Interviewer: What chemical problem does this site pose for a binder?

Designer: The target is chorismate mutase from Cyanophyceae, an enzyme of aromatic amino acid biosynthesis. Its site is mostly helical and crowded with lysines, arginines and acids, with small greasy patches between them. A binder has to answer the charges and also fill the patches. The structures and binding outcomes discussed here are all computed; none is measured.

Interviewer: The binder is a nanobody, and numbering runs straight along each chain. Here are the starting sequences.
Target: MKDIKYFRQEIDILDETLVKILVKRFDICRQVGIYKKKVGMPVMQPERVKAVKEKCAKLGEKHGINPDFLRQLYELIIFETCQLEEQLFQDFNIREKSATNSSKNGERDSLLVESMRQNSC
Starting nanobody: QVQLQESGGGSVQAGGSLRLSCVASGSTDSINFTDWYRQAPGKQRELVAGIFNNGVLTYGDFVKGRFTISRDNAKNTVYLQMDSLKPEDTAVYYCAAIIILRTTTVLYYWGHGTQVTVSS

Predicted complex (target, then binder):
Amino acid sequence: MKDIKYFRQEIDILDETLVKILVKRFDICRQVGIYKKKVGMPVMQPERVKAVKEKCAKLGEKHGINPDFLRQLYELIIFETCQLEEQLFQDFNIREKSATNSSKNGERDSLLVESMRQNSC
Amino acid sequence: QVQLQESGGGSVQAGGSLRLSCVASGSTDSINFTDWYRQAPGKQRELVAGIFNNGVLTYGDFVKGRFTISRDNAKNTVYLQMDSLKPEDTAVYYCAAIIILRTTTVLYYWGHGTQVTVSS
Repeated sequence: MKDIKYFRQEIDILDETLVKILVKRFDICRQVGIYKKKVGMPVMQPERVKAVKEKCAKLGEKHGINPDFLRQLYELIIFETCQLEEQLFQDFNIREKSATNSSKNGERDSLLVESMRQNSC
Repeated sequence: QVQLQESGGGSVQAGGSLRLSCVASGSTDSINFTDWYRQAPGKQRELVAGIFNNGVLTYGDFVKGRFTISRDNAKNTVYLQMDSLKPEDTAVYYCAAIIILRTTTVLYYWGHGTQVTVSS
């Protein structure tokens, strides 16, 4: 006899997929954070934040999802993204490694290390 | 771990061209982007160019269209084509491979560098 467990199993599969999509989105956002640092852009970009929330709200309305719910959902997602980008800008999160086969060239004896440090934008 | 081998440096007259190569080996699937940096004596290291795995490019302001970064995925090689070279471009050029961890740690793997000398 099929019961509510069958519906819960379908939801569990969808929830796993949803989390995996968020993971991919965060991976891309980490790269965006590094790009921002490289080109001198600020982490917070209010017009972009507004545009993403409105775009996703409009997409939700098109597909029968409450647009206010999606605005709130993306506010949470974007807040988490901004926290990730802020953490990436901290100097202590950068670790330098030698990428050579020489055993004498361990980490940290290079003049390269100090020139990479920057404060958050 | 990632190993990097730079090549293609040397001496050239002003106005000349050089192509640098950076061959990556080891855990190359984990690399998120590859950069070329340069450091002249008495100066801080500066970004020359970068290429993300998705093809997004970055260039230092001083490049002004003179240098082009590109990648050959089949050879795990990133190239820096340097045209219209000036004496100011004289420096040691370093390849760096960057891995961004989900723990927010950023790992920079550095090669030994290759010397570029531009004579006036």

Designer: At the start, the binder's R102, in CDR3, forms a salt bridge with the target's D27, and its D35, in CDR1, forms one with K38. F33 and F52 lie against the helix around I34 and Y35.

Interviewer: The first round pairs F52L in CDR2 with R102Q in CDR3. What do the old residues do?

Designer: F52 rests on the target's Q31 and Y35. R102 contacts V23 and R30 and holds the salt bridge with D27. The pair is predicted to be strongly deleterious, so the parent sequence stays. The model cannot place the variant reliably. Glutamine has no charge to offer D27, which may contribute, but the two effects can't be separated.

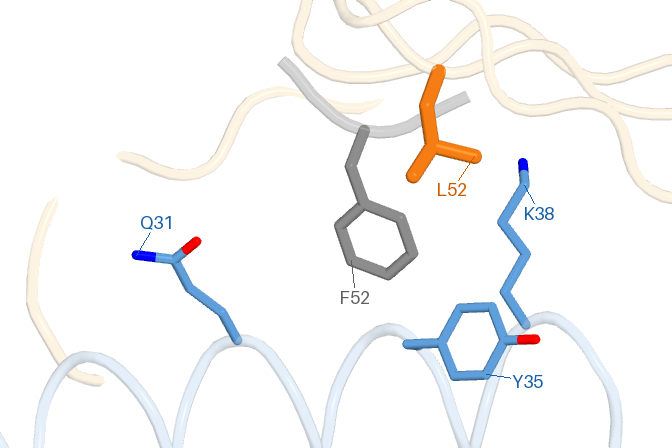
F52L, with the old side chain gray, the new one orange and the target's Q31, Y35 and K38 blue. Each close-up shows one of several predicted models, with close polar atoms joined by dashes; the text goes by what most predictions agree on, which may be fewer bonds.

Interviewer: Next come L107I and Y108R, neighbours in CDR3.

Designer: L107 touches the target's R95. Y108 touches I94, E96 and M116, and its backbone pairs with R95 and K97. Predicted affinity falls sharply, and the parent sequence is kept. Again no trustworthy pose emerges. An arginine here would sit among the target's own R95 and K97, so charge repulsion is a plausible cause.

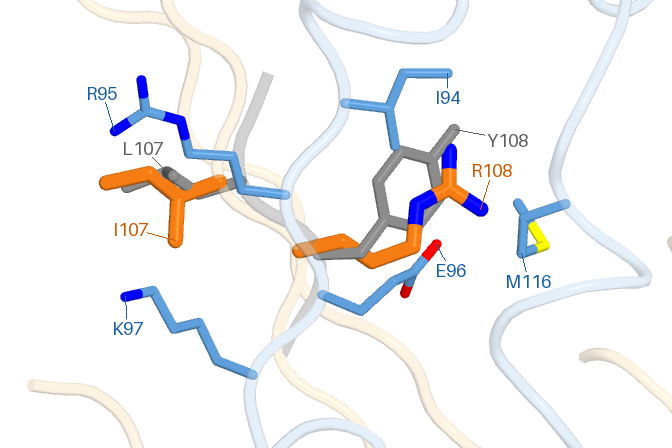
L107I and Y108R laid onto the earlier design's pose, near the target's I94, R95, E96, K97 and M116.

Interviewer: What about R102H together with Y108E?

Designer: These are the same D27-binding arginine and the same tyrosine beside E96. The double variant is expected to be a much weaker binder and is dropped. Its pose is unreliable too. Histidine is a weaker positive partner for D27, and glutamate would bring a second negative charge near E96; either could hurt.

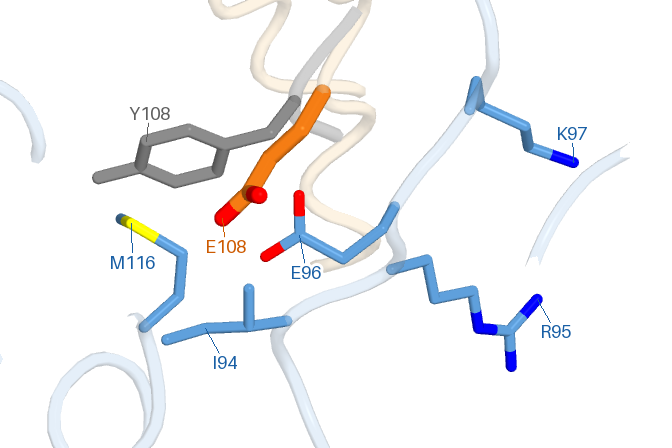
Y108E laid onto the earlier design's pose, with the target's I94, R95, E96, K97 and M116.

Interviewer: T104N is a single substitution in CDR3. What does the threonine touch?

Designer: Only the target's Q87. The asparagine version comes out ahead in the prediction and becomes the parent sequence. N104 hydrogen-bonds to both R30 and Q87. The likely reason is that its amide suits two polar neighbours better than threonine's small hydroxyl does.

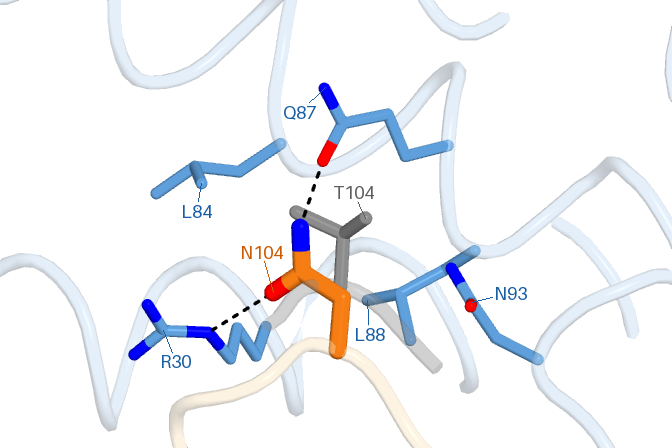
T104N beside the target's R30, L84, Q87, L88 and N93.

Interviewer: With N104 in place, the round is V106F, also in CDR3.

Designer: V106 meets the target through its backbone, which pairs with N93 and R95. Predicted binding is improved, and F106 is carried forward. The pose shifts, and the phenylalanine now lies against I34, L88, D91 and F92. A large aromatic ring probably fills this greasy patch better than valine, though the shift also rearranges contacts elsewhere.

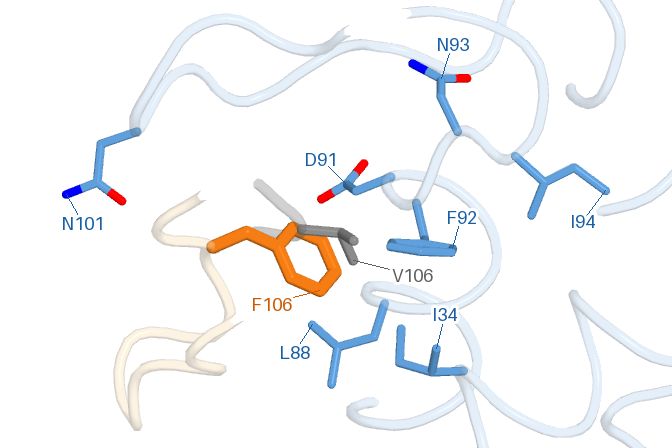
V106F among the target's I34, L88, D91, F92, N93, I94 and N101.

Interviewer: Now R102N, on its own.

Designer: This tests the arginine at D27 without a partner substitution. It is predicted to be severely deleterious, and the parent sequence stands. The variant has no dependable pose. Asparagine is neutral and shorter, so losing the charge pairing with D27 is the natural inference.

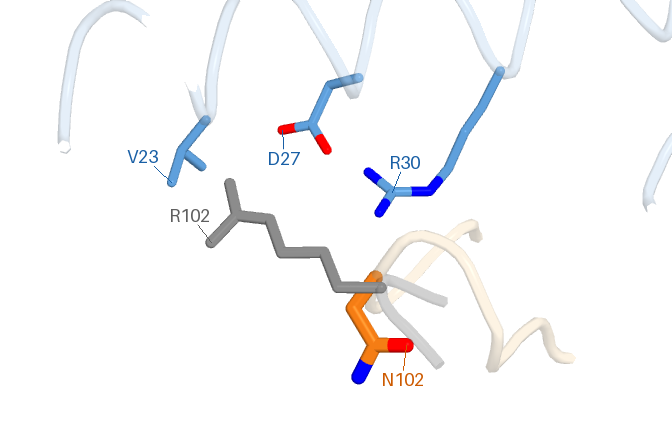
R102N laid onto the earlier design's pose, near the target's V23, D27 and R30.

Interviewer: The next round joins N32D in CDR1 with L107D in CDR3.

Designer: N32 only grazes the target's Q31, and L107 has no lasting contact in this parent. The pair is expected to be a stronger binder, and both substitutions are kept. D32 now hydrogen-bonds to Q31, while D107 still touches nothing consistently. The new bond may help, but the round doesn't show which substitution matters.

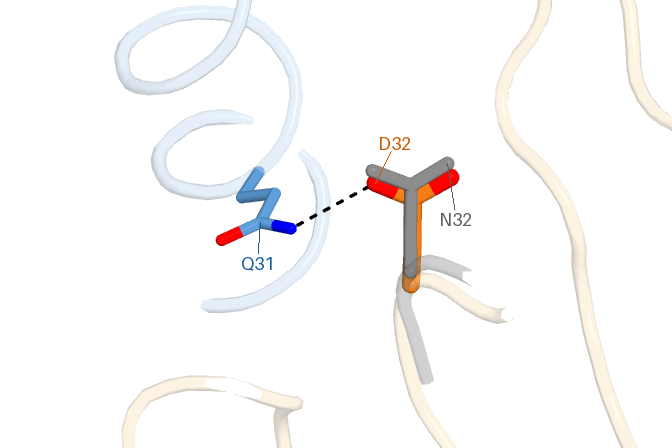
N32D beside the target's Q31.

Interviewer: Then F52I and T58Y, both in CDR2.

Designer: F52 covers the target's Q31, I34 and Y35; T58 touches Y35 and K38. Together they come out behind in the prediction, so neither is adopted. I52 keeps only Y35, while Y58 holds its old contacts and adds V39. The smaller isoleucine probably gives up useful surface, but the pose also moves.

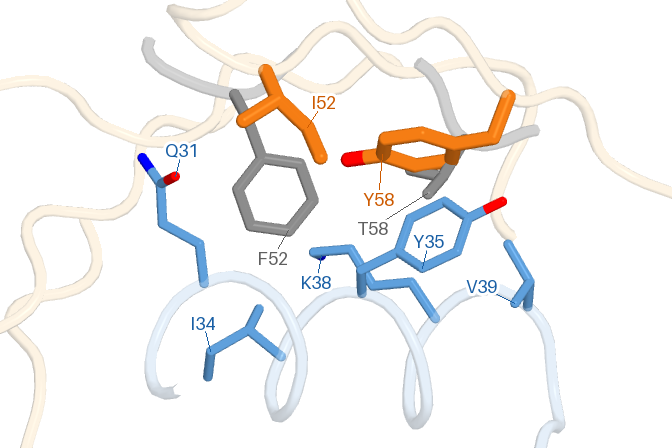
F52I and T58Y near the target's Q31, I34, Y35, K38 and V39.

Interviewer: Y108I is tried alone. Where does the tyrosine sit now?

Designer: Against the target's F92 and N93, with its side chain hydrogen-bonded to the backbone of N93. Predicted affinity falls, and Y108 remains. I108 finds no stable partner on the target. Isoleucine cannot make the tyrosine's side-chain hydrogen bond, which may explain the loss.

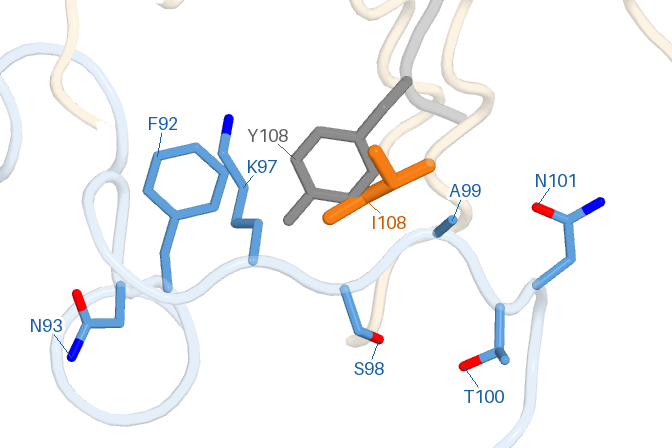
Y108I near the target's F92, N93, K97, S98, A99, T100 and N101.

Interviewer: F52I returns, this time with D29S in CDR1.

Designer: D29 has no settled contact with the target, while F52 again covers Q31, I34 and Y35. The result is predicted to be much worse, and the parent sequence is unchanged. S29 makes no contact either, and I52 is left with Y35 alone. Lost aromatic surface is a reasonable suspect, though D29S can't be cleared.

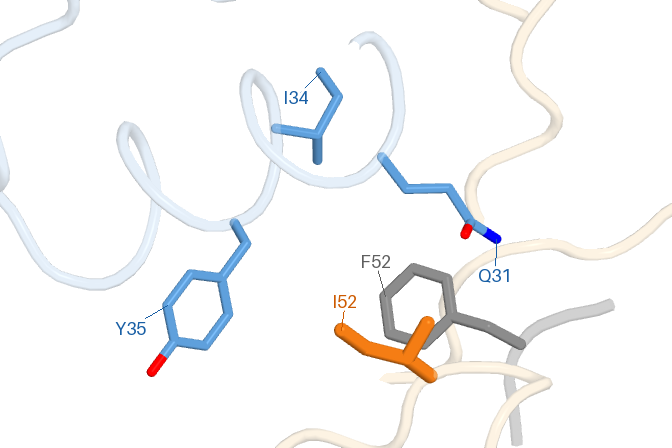
F52I beside the target's Q31, I34 and Y35.

Interviewer: And T58Y by itself?

Designer: T58 touches the target's Y35 and K38. The tyrosine is expected to be a weaker binder, so it is not taken up. Y58 still reaches both residues, but the pose shifts and the binder's F33 loses F92. The larger side chain may force that shift; its own contacts don't explain the result.

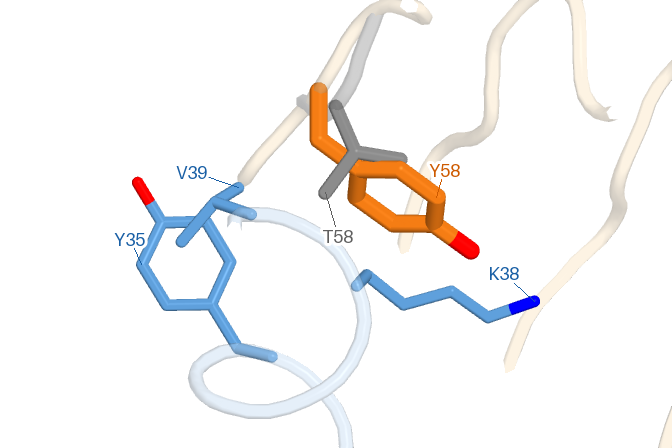
T58Y in its new pose, with the old binder laid over it and the target's Y35, K38 and V39.

Interviewer: Can T58Y and Y108I work together?

Designer: The threonine's contacts are Y35 and K38; the tyrosine's are F92 and N93. In combination, predicted binding is reduced, and the parent sequence holds. Y58 keeps its two neighbours and I108 reaches R95, but the tyrosine's bond to N93 is gone. Each substitution is also unfavorable alone, so a poor pair is unsurprising.

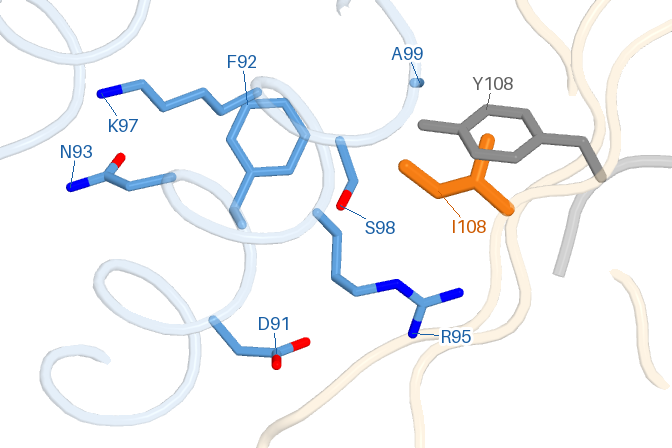
Y108I, from the round with T58Y, near the target's D91, F92, N93, R95, K97, S98 and A99.

Interviewer: Y108I appears once more, now with L101Y in CDR3.

Designer: L101 makes only slight contact with the target's R30, and Y108 has the contacts just described. This pair is predicted to be beneficial, and both substitutions join the parent sequence. I108 now lies on R95, and its backbone pairs with D109. Y101 still has little contact with R30. Since Y108I alone is unfavorable, L101Y changes the outcome, but the contacts don't show how.

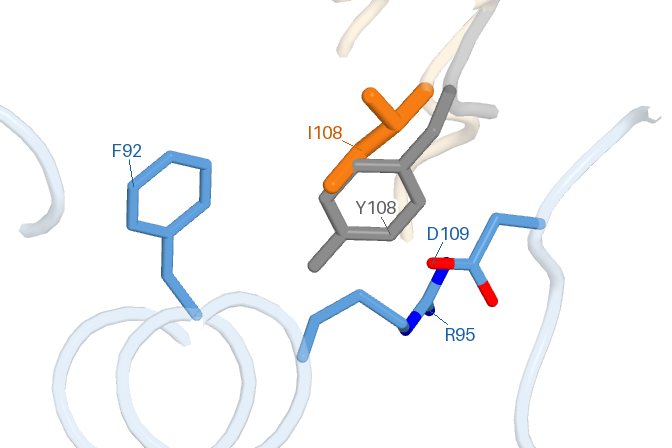
Y108I in its new pose, with the old binder laid over it and the target's F92, R95 and D109.

Interviewer: On that new parent, the round is V56Y in CDR2 with F106Q in CDR3.

Designer: V56 touches the target's Y35. F106 lies against L88, D91, F92 and R95, and its backbone hydrogen-bonds to R95. Predicted affinity drops steeply, and the parent sequence stays. No convincing pose is found. Polar glutamine is a poor match for L88 and F92, though V56Y may share the blame.

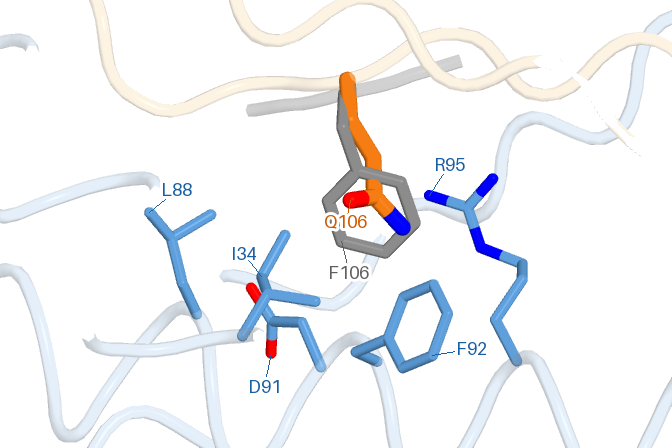
F106Q laid onto the earlier design's pose, near the target's I34, L88, D91, F92 and R95.

Interviewer: F33W in CDR1 and T58R in CDR2 come next.

Designer: F33 contacts the target's I34, K38 and F92; T58 touches Y35 and K38 and hydrogen-bonds to K38. The pair is predicted to be highly deleterious and goes no further. Its pose can't be trusted. R58 would put a positive charge near K38, and tryptophan may be too bulky; the round can't separate them.

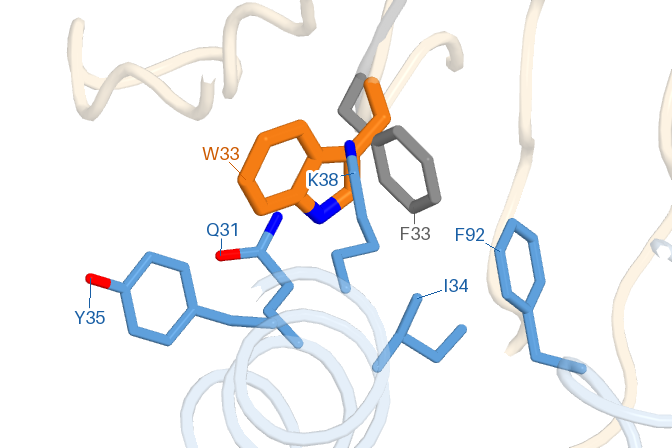
F33W laid onto the earlier design's pose, near the target's Q31, I34, Y35, K38 and F92.

Interviewer: What if both phenylalanines become tyrosines, F33Y and F106Y?

Designer: F33 has I34, K38 and F92; F106 has L88, D91, F92 and R95. The double variant comes out behind in the prediction, leaving the parent as it was. Y33 keeps only K38, and Y106 only D91. The added hydroxyls probably suit these greasy surfaces poorly, but neither change is isolated.

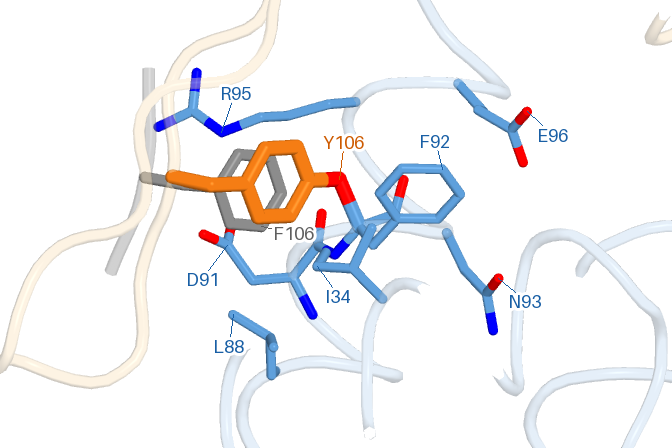
F106Y near the target's I34, L88, D91, F92, N93, R95 and E96.

Interviewer: Last, D32E in CDR1 with F106L in CDR3.

Designer: D32 hydrogen-bonds to the target's Q31, and F106 has the same four neighbours as before. The variant is expected to be a far weaker binder and is rejected. E32 keeps the bond to Q31. L106 holds F92 and R95 but loses L88, perhaps because leucine is smaller than phenylalanine. The contacts don't fully account for so large a drop.

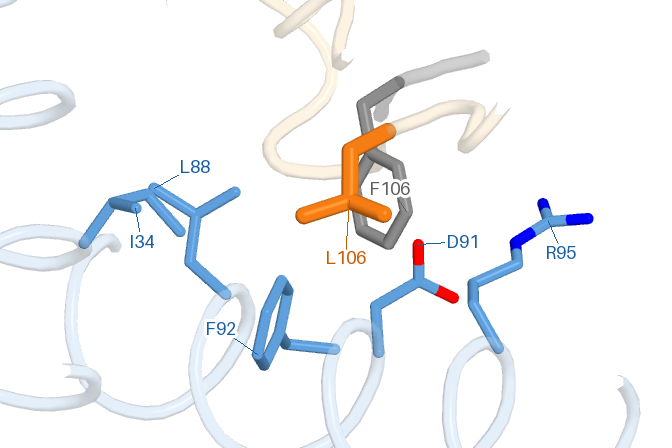
F106L near the target's I34, L88, D91, F92 and R95.

Interviewer: So which design ends up best?

Designer: The parent from the L101Y and Y108I round. It carries N32D, L101Y, T104N, V106F, L107D and Y108I, and is predicted to be a much stronger binder than the starting design. In its final pose, D107 also forms a salt bridge with the target's R108.
Final nanobody: QVQLQESGGGSVQAGGSLRLSCVASGSTDSIDFTDWYRQAPGKQRELVAGIFNNGVLTYGDFVKGRFTISRDNAKNTVYLQMDSLKPEDTAVYYCAAIIIYRTNTFDIYWGHGTQVTVSS

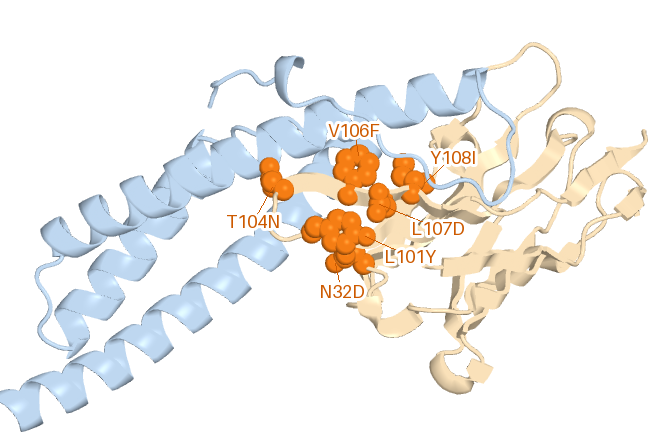
The whole final complex, target pale blue and binder pale orange, with the side chains that differ from the start as orange spheres.

Interviewer: What does this target want from a binder?

Designer: The predictions favor a positive side chain at 102, facing the target's D27. Glutamine, histidine and asparagine all fare far worse there, and asparagine does so alone. Position 106 favors phenylalanine against L88 and F92: it beats valine, while glutamine, tyrosine and leucine all lose, each alongside another substitution. Position 104 favors a small amide that can bond to R30 and Q87.

Phenylalanine also looks best at 33 and 52, with less certainty, because every replacement there comes with a partner. At 58, threonine is favored: tyrosine loses alone, and arginine loses in a pair. An acid at 32 can bond to Q31, but its benefit is not separated from that of L107D.

Position 108 depends on its surroundings. Isoleucine is unfavorable alone and favorable with Y101, while arginine and glutamate appear only in failed pairs. The things to avoid, then, are losing the charge that answers D27, putting polar groups against the greasy patch, and, more tentatively, placing positive charge beside K38, R95 or K97.